# Tuning an antibody against a DUF3253 protein

Target, a DUF3253 domain-containing protein from Alphaproteobacteria: MRADAESTILSFVASRPDGTTCPSEVARSLANDHNAPLEWRDYMPAVHEAVDALTARREITLSWKSVVMGERAGPYRISARKQNL

Starting antibody Fv: VH: EVQLQESGPSLVKPSQTLSLTCSVTGDSVTNNEQSWIRKFPGNKLEYMGYISKSGRTIYHPSLKSRISITRDTSKNQHYLQLSSVTTEDTATYYCANGLFKYWGEGTLVTVSA VL: DIVLTQSPATLSVTPGDSVSLSCRASQSIDNYLHWYQQKSHESPRLLIKYASQSLSGIPSRFSGSGSGTDFTLSINSVETEDFGMYFCQQLHDKPLTFGGGTKLEIK

Predicted structure:
């Protein structure tokens, strides 16, 4: 589940090099892949865990209202890693 | 090939309970979310609710006091019960999977004294 | 509840015409919108998922566009089998809701 979530997150950010993705988009994609689109909220814990792992490895950037954050705390959006930031 | 088919009475008296069966072939009822939708006279569609892969149920708030969706995995069927019906419950009833790719043929239920 | 408003209510066309059907949401639903066709005496048929994603087995003349609150189903060169009802459905928030439909009929 986390490995699937990590690859899904990386796919979203790769497709949006200058944009952001919300965690609910990732959760909905995972839910679709598991034939449970109406239960997408059940996938949010796995997305959060994957986000934490990818952030710790500096593979993604987290932000909220355009303010970058170092660790996930509260609401967030996900973007591609920004070099030297 | 996945197929869904509704069955049950076509006429129900007011205050009674409407009971419908959805029979599923070509896939297991536990392999995705199983939904009930109805279409009123005048072409208005209403999403009634579903039973999840794990058996959890979610209902439209306006129906929550009267609706029950259940399943029998050994028969590969799921069921709709709607209690205390009125003439306003007259509609064509459909079952569908949670991916909305497969729908039953629909069954008209008339509520009349 | 999120209200979906479809317009026009009825659209009369000649086979070969190209048409656009509108669905507008009372609040943003991002791209979580499906389009369905329902012909007389048939069940609904999923045409477009998630605003613009095509499905296997659906003719390429059907396409969808839009995001947020304003969505369009386009039919390039309407064929005689295309006449019937068209519905949009939002899957952003529960309860899931449908639009009131557009009837596509022969002129």
């Amino acid at each position: 589940m986390r490995a699937d979530a990590e690859s899904t997150i990386l796919s979203f950010v790769a497709s949006r090099p200058d944009g952001t993705t919300c965690p609910s988009e990732v959760a909905r994609s995972l839910a679709n892949d598991h034939n449970a689109p109406l239960e997408w909220r059940d996938y949010m814990p796995a997305v959060h865990e994957a986000v934490d792992a990818l952030t710790a490895r500096r593979e993604i950037t987290l932000s909220w209202k355009s303010v970058v954050m170092g660790e996930r705390a509260g609401p967030y959006r996900i973007s591609a890693r920004k070099q030297n930031l | 090939e996945v197929q869904l088919q509704e069955s049950g009475p076509s006429l129900v008296k007011p205050s009674q309970t409407l009971s419908l069966t959805c029979s599923v072939t070509g896939d297991s009822v536990t392999n995705n979310e199983q939904s009930w939708i109805r279409k009123f006279p005048g072409n208005k569609l209403e999403y009634m609710g579903y039973i999840s892969k794990s058996g959890r149920t979610i209902y439209h708030p306006s129906l929550k006091s009267r609706i029950s969706i259940t399943r029998d995995t050994s028969k590969n069927q799921h069921y709709l019960q709607l209690s205390s019906v009125t003439t306003e419950d007259t509609a064509t009833y459909y079952c569908a999977n949670g991916l909305f790719k497969y729908w039953g043929e629909g069954t008209l239920v008339t509520v009349s004294a | 509840d999120i209200v979906l408003t479809q317009s026009p209510a009825t659209l009369s066309v000649t086979p070969g015409d190209s048409v656009s059907l509108s669905c507008r949401a009372s609040q943003s639903i991002d791209n979580y919108l499906h389009w369905y066709q329902q012909k007389s005496h048939e069940s609904p048929r999923l045409l477009i998922k998630y605003a613009s994603q095509s499905l296997s087995g659906i003719p390429s003349r059907f396409s969808g566009s839009g995001s947020g609150t304003d969505f369009t189903l386009s039919i390039n060169s309407v064929e005689t089998e295309d006449f019937g009802m068209y519905f949009c459905q939002q899957l952003h928030d529960k309860p899931l809701t449908f639009g009131g439909g557009t009837k596509l009929e022969i002129k």

The site centres on a target loop, Asn35-Ala36-Pro37-Leu38-Glu39, bordered by helices carrying Glu25, Arg28, Asn32, Arg41 and Asp42. Numbering is sequential along each chain. All structures and binding outcomes here are computed estimates, not measurements.

Each trial makes swaps in the reference, the best design so far.

## Trial 1

Q: How does heavy-chain L99Q with light-chain H92D compare with the start?

A: It is predicted to bind more tightly and becomes the reference. Heavy-chain Gln99 keeps leucine's contact with target Pro37 and adds hydrogen bonds to target Asn35 and the Asn32 backbone. Light-chain Asp92 retains a backbone hydrogen bond to target Arg28 and adds a salt bridge. Either polar addition could explain the gain.

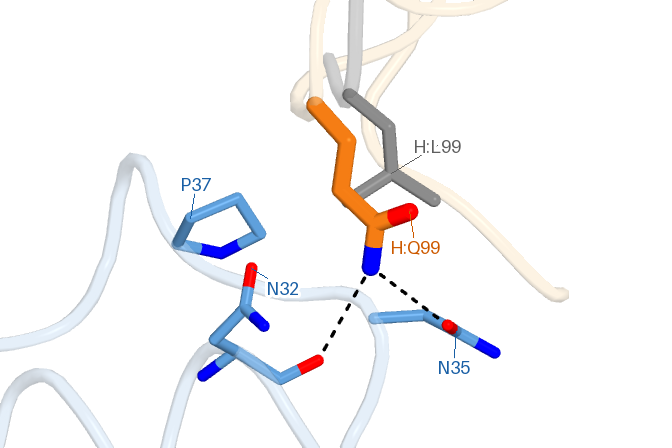
Heavy-chain L99Q, old side chain gray and new orange, with target Asn32, Asn35 and Pro37 in blue. These views use one predicted model apiece and draw its polar contacts as dashes; the text counts only contacts that most of the models share.

## Trial 2

Q: What happens with heavy-chain R56L and light-chain Y32I/L96Y?

A: The variant comes out far behind in the prediction, with no reliable pose. Leucine cannot reproduce heavy-chain Arg56's salt bridges to target Glu39 and Asp42. The light-chain swaps remove a ring lying against target Arg28 and add bulk near Leu38, so all three may contribute.

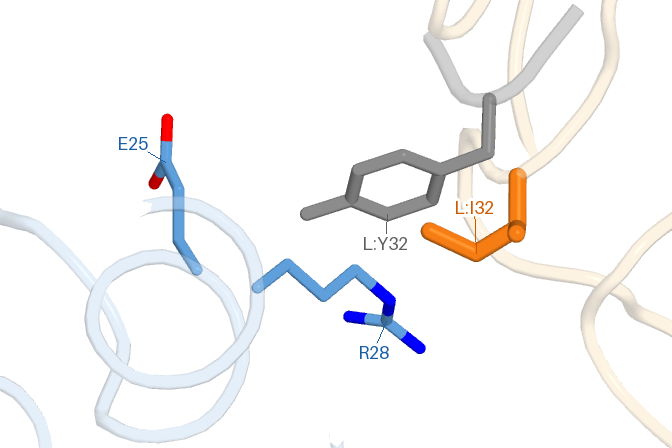
Light-chain Y32I with target Glu25 and Arg28.

## Trial 3

Q: How does heavy-chain E33Q/I58V/G98R fare?

A: It is a far poorer predicted binder and cannot be placed confidently. In the reference, heavy-chain Glu33 lies against the target loop and hydrogen-bonds to the backbone of Leu38 and Glu39. Neutral glutamine may accept those bonds less well. Heavy-chain Ile58 and Gly98 only graze the loop, though arginine might crowd it.

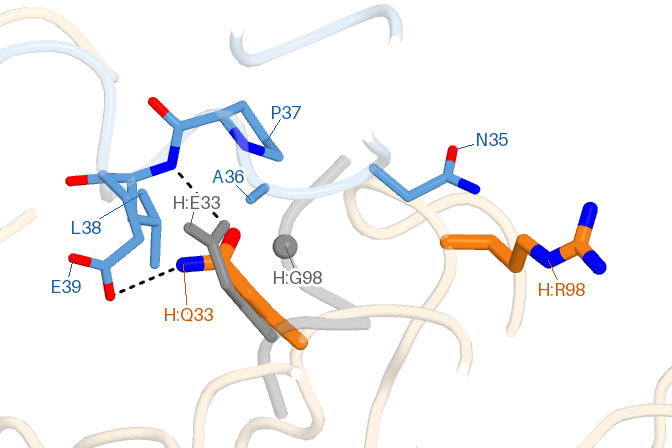
Heavy-chain E33Q/G98R with target Asn35 through Glu39.

## Trial 4

Q: What does heavy-chain N32Q/E33M do?

A: Predicted binding is much weaker, and the pose is uncertain. Methionine cannot match glutamate's hydrogen bonds to the target backbone, a plausible cause. Lengthening heavy-chain Asn32 may also disturb its fit against target Asn35.

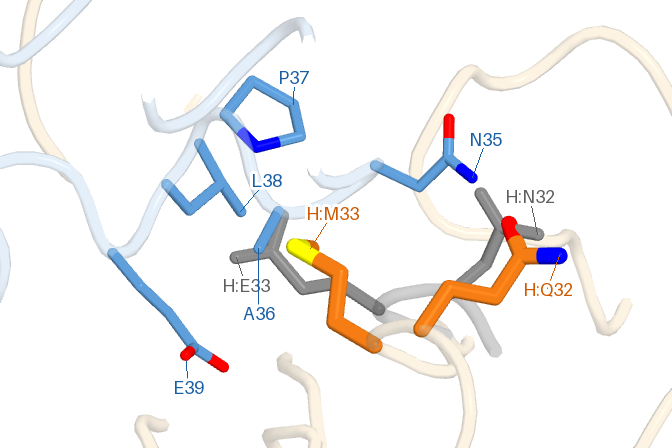
Heavy-chain N32Q/E33M with target Asn35 through Glu39.

## Trial 5

Q: What follows from heavy-chain Y50F/F100Y?

A: The pair falls far behind in the prediction, without a dependable pose. Heavy-chain Tyr50 loses the hydroxyl that bonds to target Glu39 and the Leu38 backbone, while heavy-chain Phe100 gains one near Leu38's nonpolar side chain. Either change could be costly.

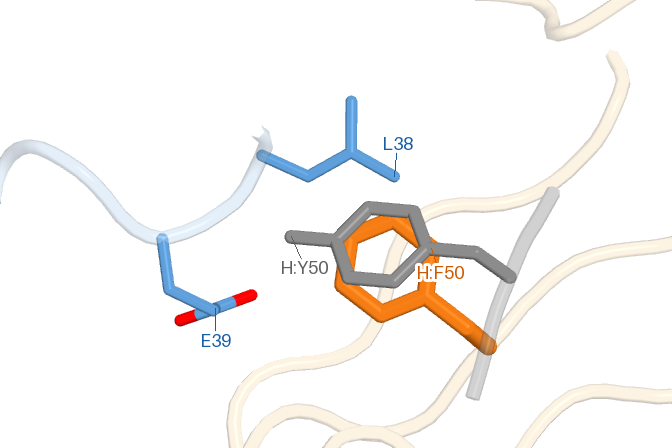
Heavy-chain Y50F with target Leu38 and Glu39.

## Trial 6

Q: How does heavy-chain N32R with light-chain N31Y compare?

A: This is a better predicted binder, and both swaps are kept. Heavy-chain Arg32 still rests against target Asn35 and now hydrogen-bonds to it. Light-chain Asn31 has no steady contact, whereas the longer tyrosine reaches target Glu25, adding packing and a hydrogen bond. Both may help.

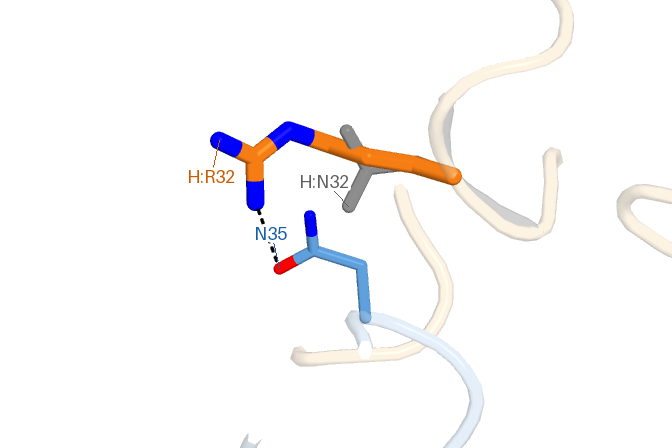
Heavy-chain N32R with target Asn35.

## Trial 7

Q: What comes of heavy-chain S52E with light-chain K94F?

A: The design is predicted to bind much more weakly. Replacing the small serine beside target Glu39 puts a negative charge near both Glu39 and Asp42, probably causing repulsion. Heavy-chain Tyr50 also loses hold of that glutamate. Light-chain Phe94 removes lysine's positive charge near target Arg41, but forfeits its hydrogen bond to the Leu38 backbone.

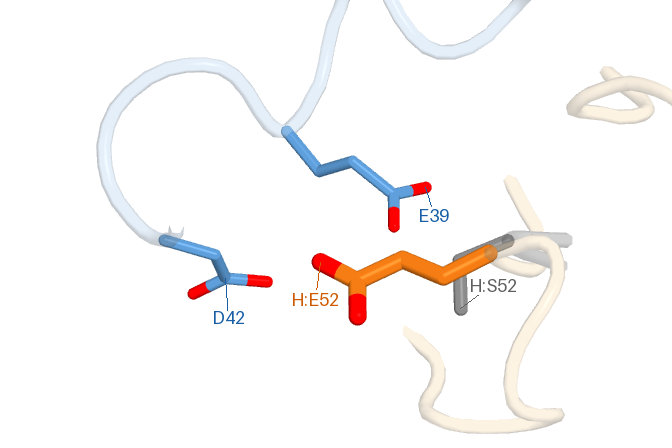
Heavy-chain S52E with target Glu39 and Asp42.

## Trial 8

Q: Where does heavy-chain E33L/Y50V with light-chain Y32N land?

A: It lands far behind in the prediction, with no trustworthy pose. Leucine and valine side chains cannot supply the hydrogen bonds that glutamate and tyrosine make to target Leu38 and Glu39. The light-chain ring against target Arg28 disappears too, possibly compounding the loss.

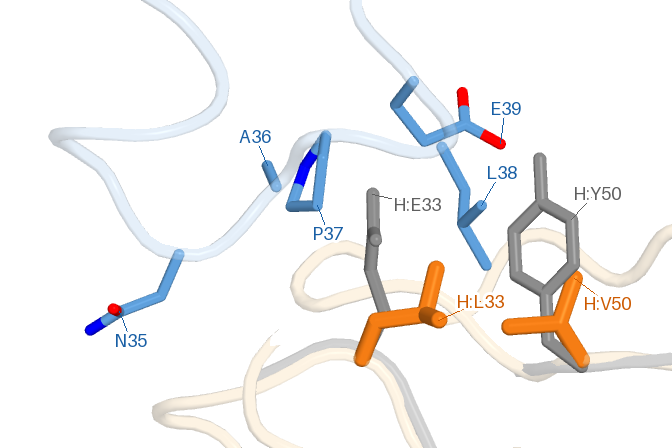
Heavy-chain E33L/Y50V, laid onto the earlier design's pose, with target Asn35 through Glu39.

## Trial 9

Q: What about heavy-chain F100Y with light-chain D92S?

A: A much poorer predicted binder results, its placement unresolved. Serine cannot form aspartate's salt bridge with target Arg28, and tyrosine again brings a hydroxyl toward target Leu38. Both look unfavorable, but neither is tested alone.

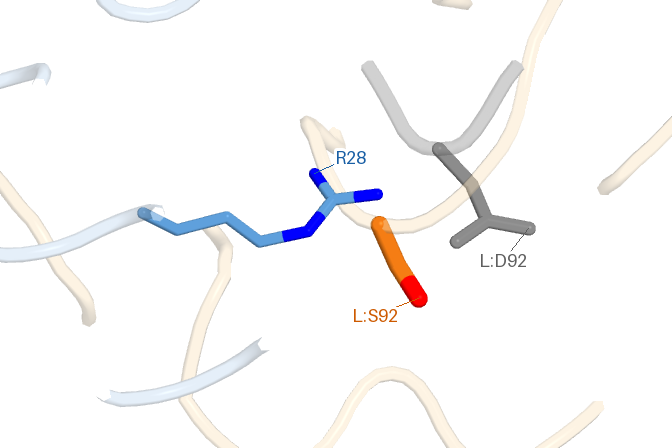
Light-chain D92S with target Arg28.

## Trial 10

Q: How does heavy-chain S54K/K101N fare?

A: It comes out ahead in the prediction and becomes the reference. Neither position steadily touches the target before or after. Elsewhere, light-chain Tyr50 settles against target Asn32, while heavy-chain Phe100 loses its packing with target Leu38. These contacts do not clearly explain the gain.

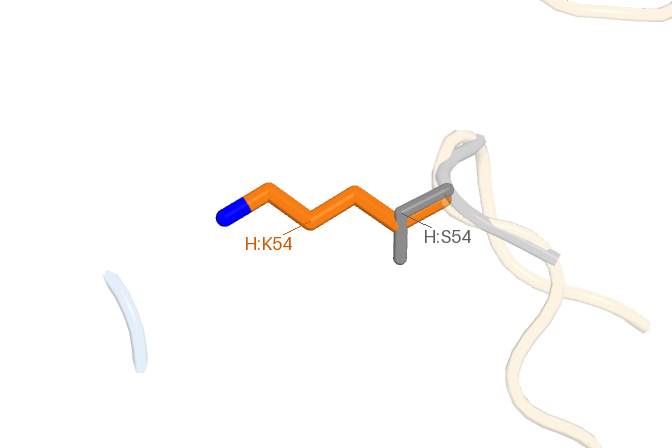
Heavy-chain S54K, with no target residue close enough to draw.

## Trial 11

Q: What is the effect of heavy-chain S35Y/Y50D?

A: The variant is predicted to bind far more weakly, and no pose is convincing. Aspartate removes heavy-chain Tyr50's ring and hydroxyl and may repel target Glu39. Heavy-chain Ser35 only brushes target Leu38, but a bulky tyrosine may not fit there.

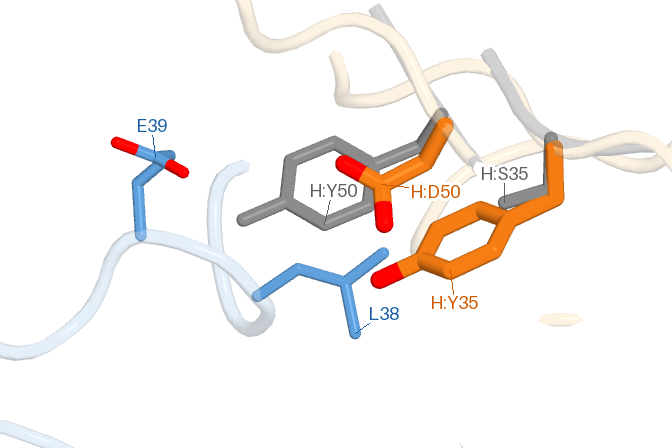
Heavy-chain S35Y/Y50D, laid onto the earlier design's pose, with target Leu38 and Glu39.

## Trial 12

Q: How does heavy-chain Y50F/Q99Y compare?

A: It is a poorer predicted binder. Heavy-chain Phe50 still lies against target Leu38 and Glu39 but hydrogen-bonds to neither. Heavy-chain Tyr99 keeps glutamine's contacts and adds a bond to the target Asn35 backbone. Other contacts come and go, with light-chain Tyr50 letting go of target Asn32. Together with trial 5, this suggests the missing hydroxyl matters.

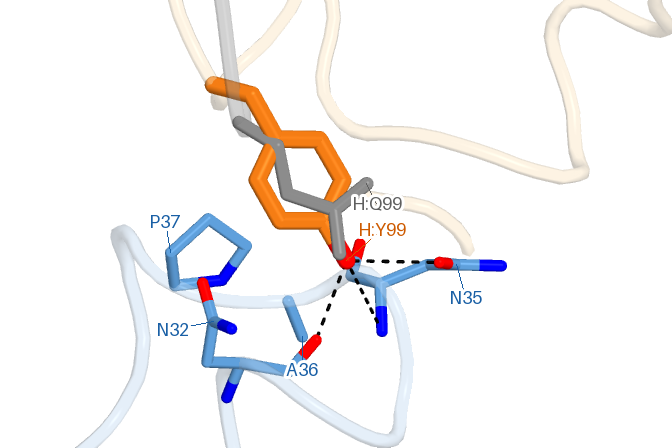
Heavy-chain Q99Y with target Asn32, Asn35, Ala36 and Pro37.

## Trial 13

Q: What happens with heavy-chain E33R and light-chain Y31F/D92N?

A: The prediction puts it far behind, with no reliable placement. Arginine donates hydrogen bonds where the target backbone appears to need an acceptor. The light-chain swaps remove the hydroxyl that bonds to target Glu25 and the charge that pairs with Arg28, so the cause may be shared.

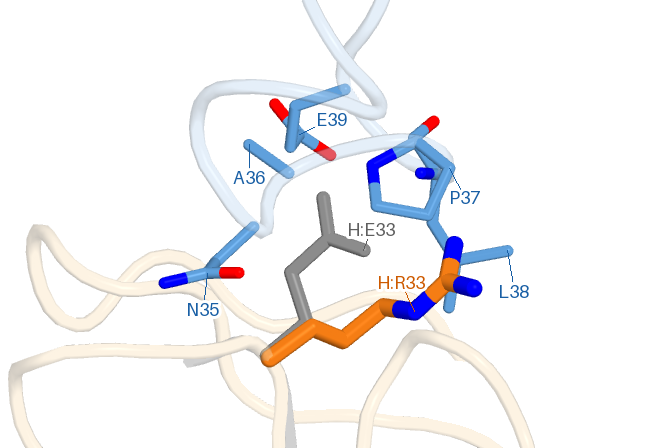
Heavy-chain E33R, laid onto the earlier design's pose, with target Asn35 through Glu39.

## Trial 14

Q: What does heavy-chain Q34W/I58N with light-chain L91I do?

A: It is predicted to bind more tightly, and all three swaps carry forward. Heavy-chain position 34 remains without steady contact, and position 58 no longer grazes target Glu39. Light-chain Ile91 loses leucine's backbone hydrogen bond to target Arg28. Heavy-chain Phe100 regains target Leu38, perhaps through repacking within the antibody, but the contacts leave the gain largely unexplained.

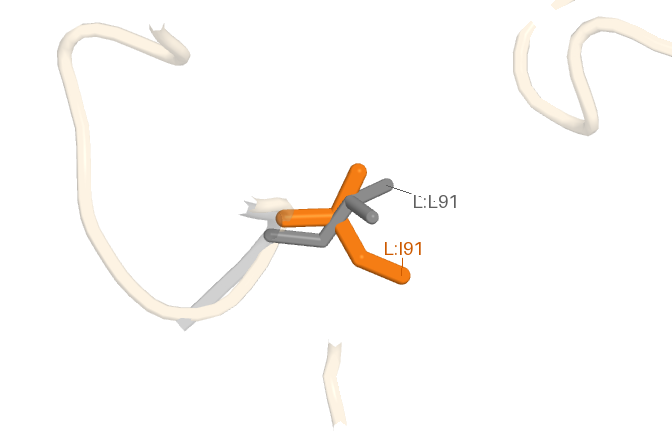
Light-chain L91I, with no target residue close enough to draw.

## Trial 15

Q: Where does heavy-chain S35N with light-chain I91T land?

A: It comes out about level in the prediction, so the reference stays. Heavy-chain Asn35, like serine, only skims target Leu38. Light-chain Thr91 restores the backbone bond to target Arg28, and heavy-chain Lys54 gains a salt bridge to target Asp42. Lost packing at target Leu38 and Asn32 may offset these additions.

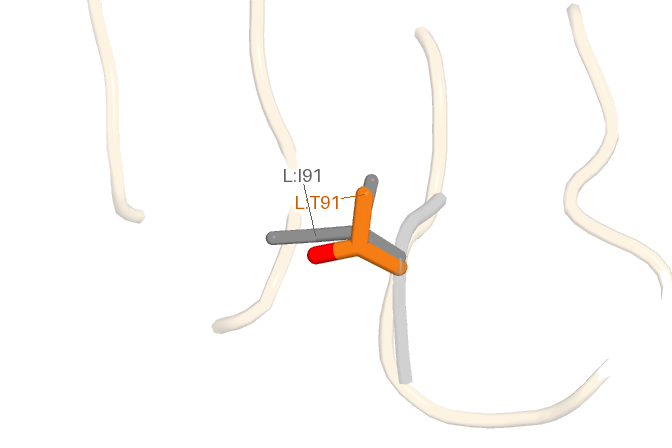
Light-chain I91T, with no target residue close enough to draw.

## Trial 16

Q: What follows from heavy-chain E33M/G98F?

A: Predicted binding is far weaker. Heavy-chain Met33 keeps only the contact with target Pro37, losing glutamate's bonds to the loop backbone. Heavy-chain Phe98 presses on target Pro37 and Leu38, which glycine hardly reaches, but the pose shifts and heavy-chain Tyr50 loses target Glu39. Added nonpolar contact seems a poor substitute for those hydrogen bonds.

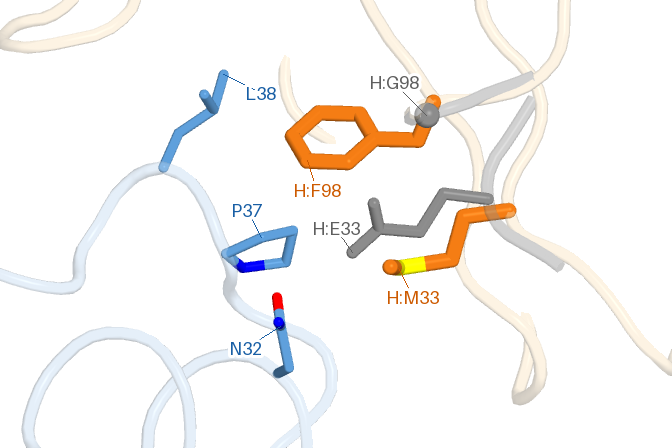
Heavy-chain E33M/G98F with target Asn32, Pro37 and Leu38, the old binder laid onto the new pose.

## What the target wants

The best design comes from trial 14 and is a far better predicted binder than the start, with a confidently modelled interface. It carries heavy-chain N32R/Q34W/S54K/I58N/L99Q/K101N and light-chain N31Y/L91I/H92D.

Final sequence: VH: EVQLQESGPSLVKPSQTLSLTCSVTGDSVTNREWSWIRKFPGNKLEYMGYISKKGRTNYHPSLKSRISITRDTSKNQHYLQLSSVTTEDTATYYCANGQFNYWGEGTLVTVSA VL: DIVLTQSPATLSVTPGDSVSLSCRASQSIDYYLHWYQQKSHESPRLLIKYASQSLSGIPSRFSGSGSGTDFTLSINSVETEDFGMYFCQQIDDKPLTFGGGTKLEIK

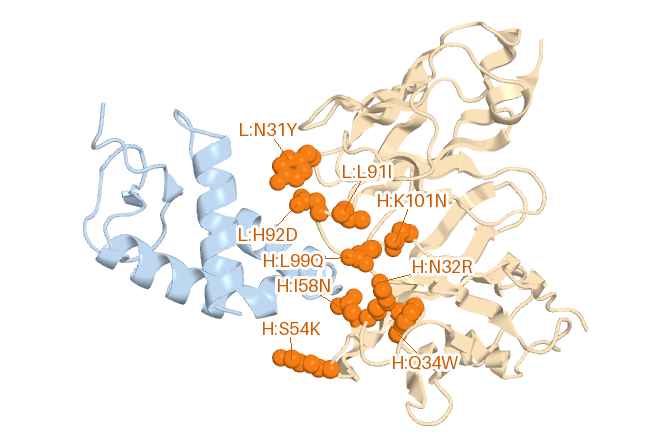
The final complex, target pale blue and binder pale orange, with side chains changed from the start as orange spheres.

Because swaps always come in groups, each position's role is an inference. At the target loop, the predictions favor hydrogen bonding: the carboxylate of heavy-chain Glu33 and hydroxyl of heavy-chain Tyr50 for target Leu38 and Glu39, and the amide of heavy-chain Gln99 for target Asn32 and Asn35. Heavy-chain Arg32 lies against target Asn35, and nonpolar heavy-chain Phe100 covers target Leu38.

Around the loop, they favor complementary charges, with heavy-chain Arg56 facing target Glu39 and Asp42, and light-chain Asp92 facing target Arg28. Light-chain Tyr31 and Tyr32 supply rings against target Glu25 and Arg28, respectively.

The predictions argue against replacing heavy-chain Glu33 or Tyr50, adding acids at heavy-chain positions 50 or 52, putting bulk at heavy-chain positions 35 or 98, adding a hydroxyl to heavy-chain Phe100, or giving up the salt bridges.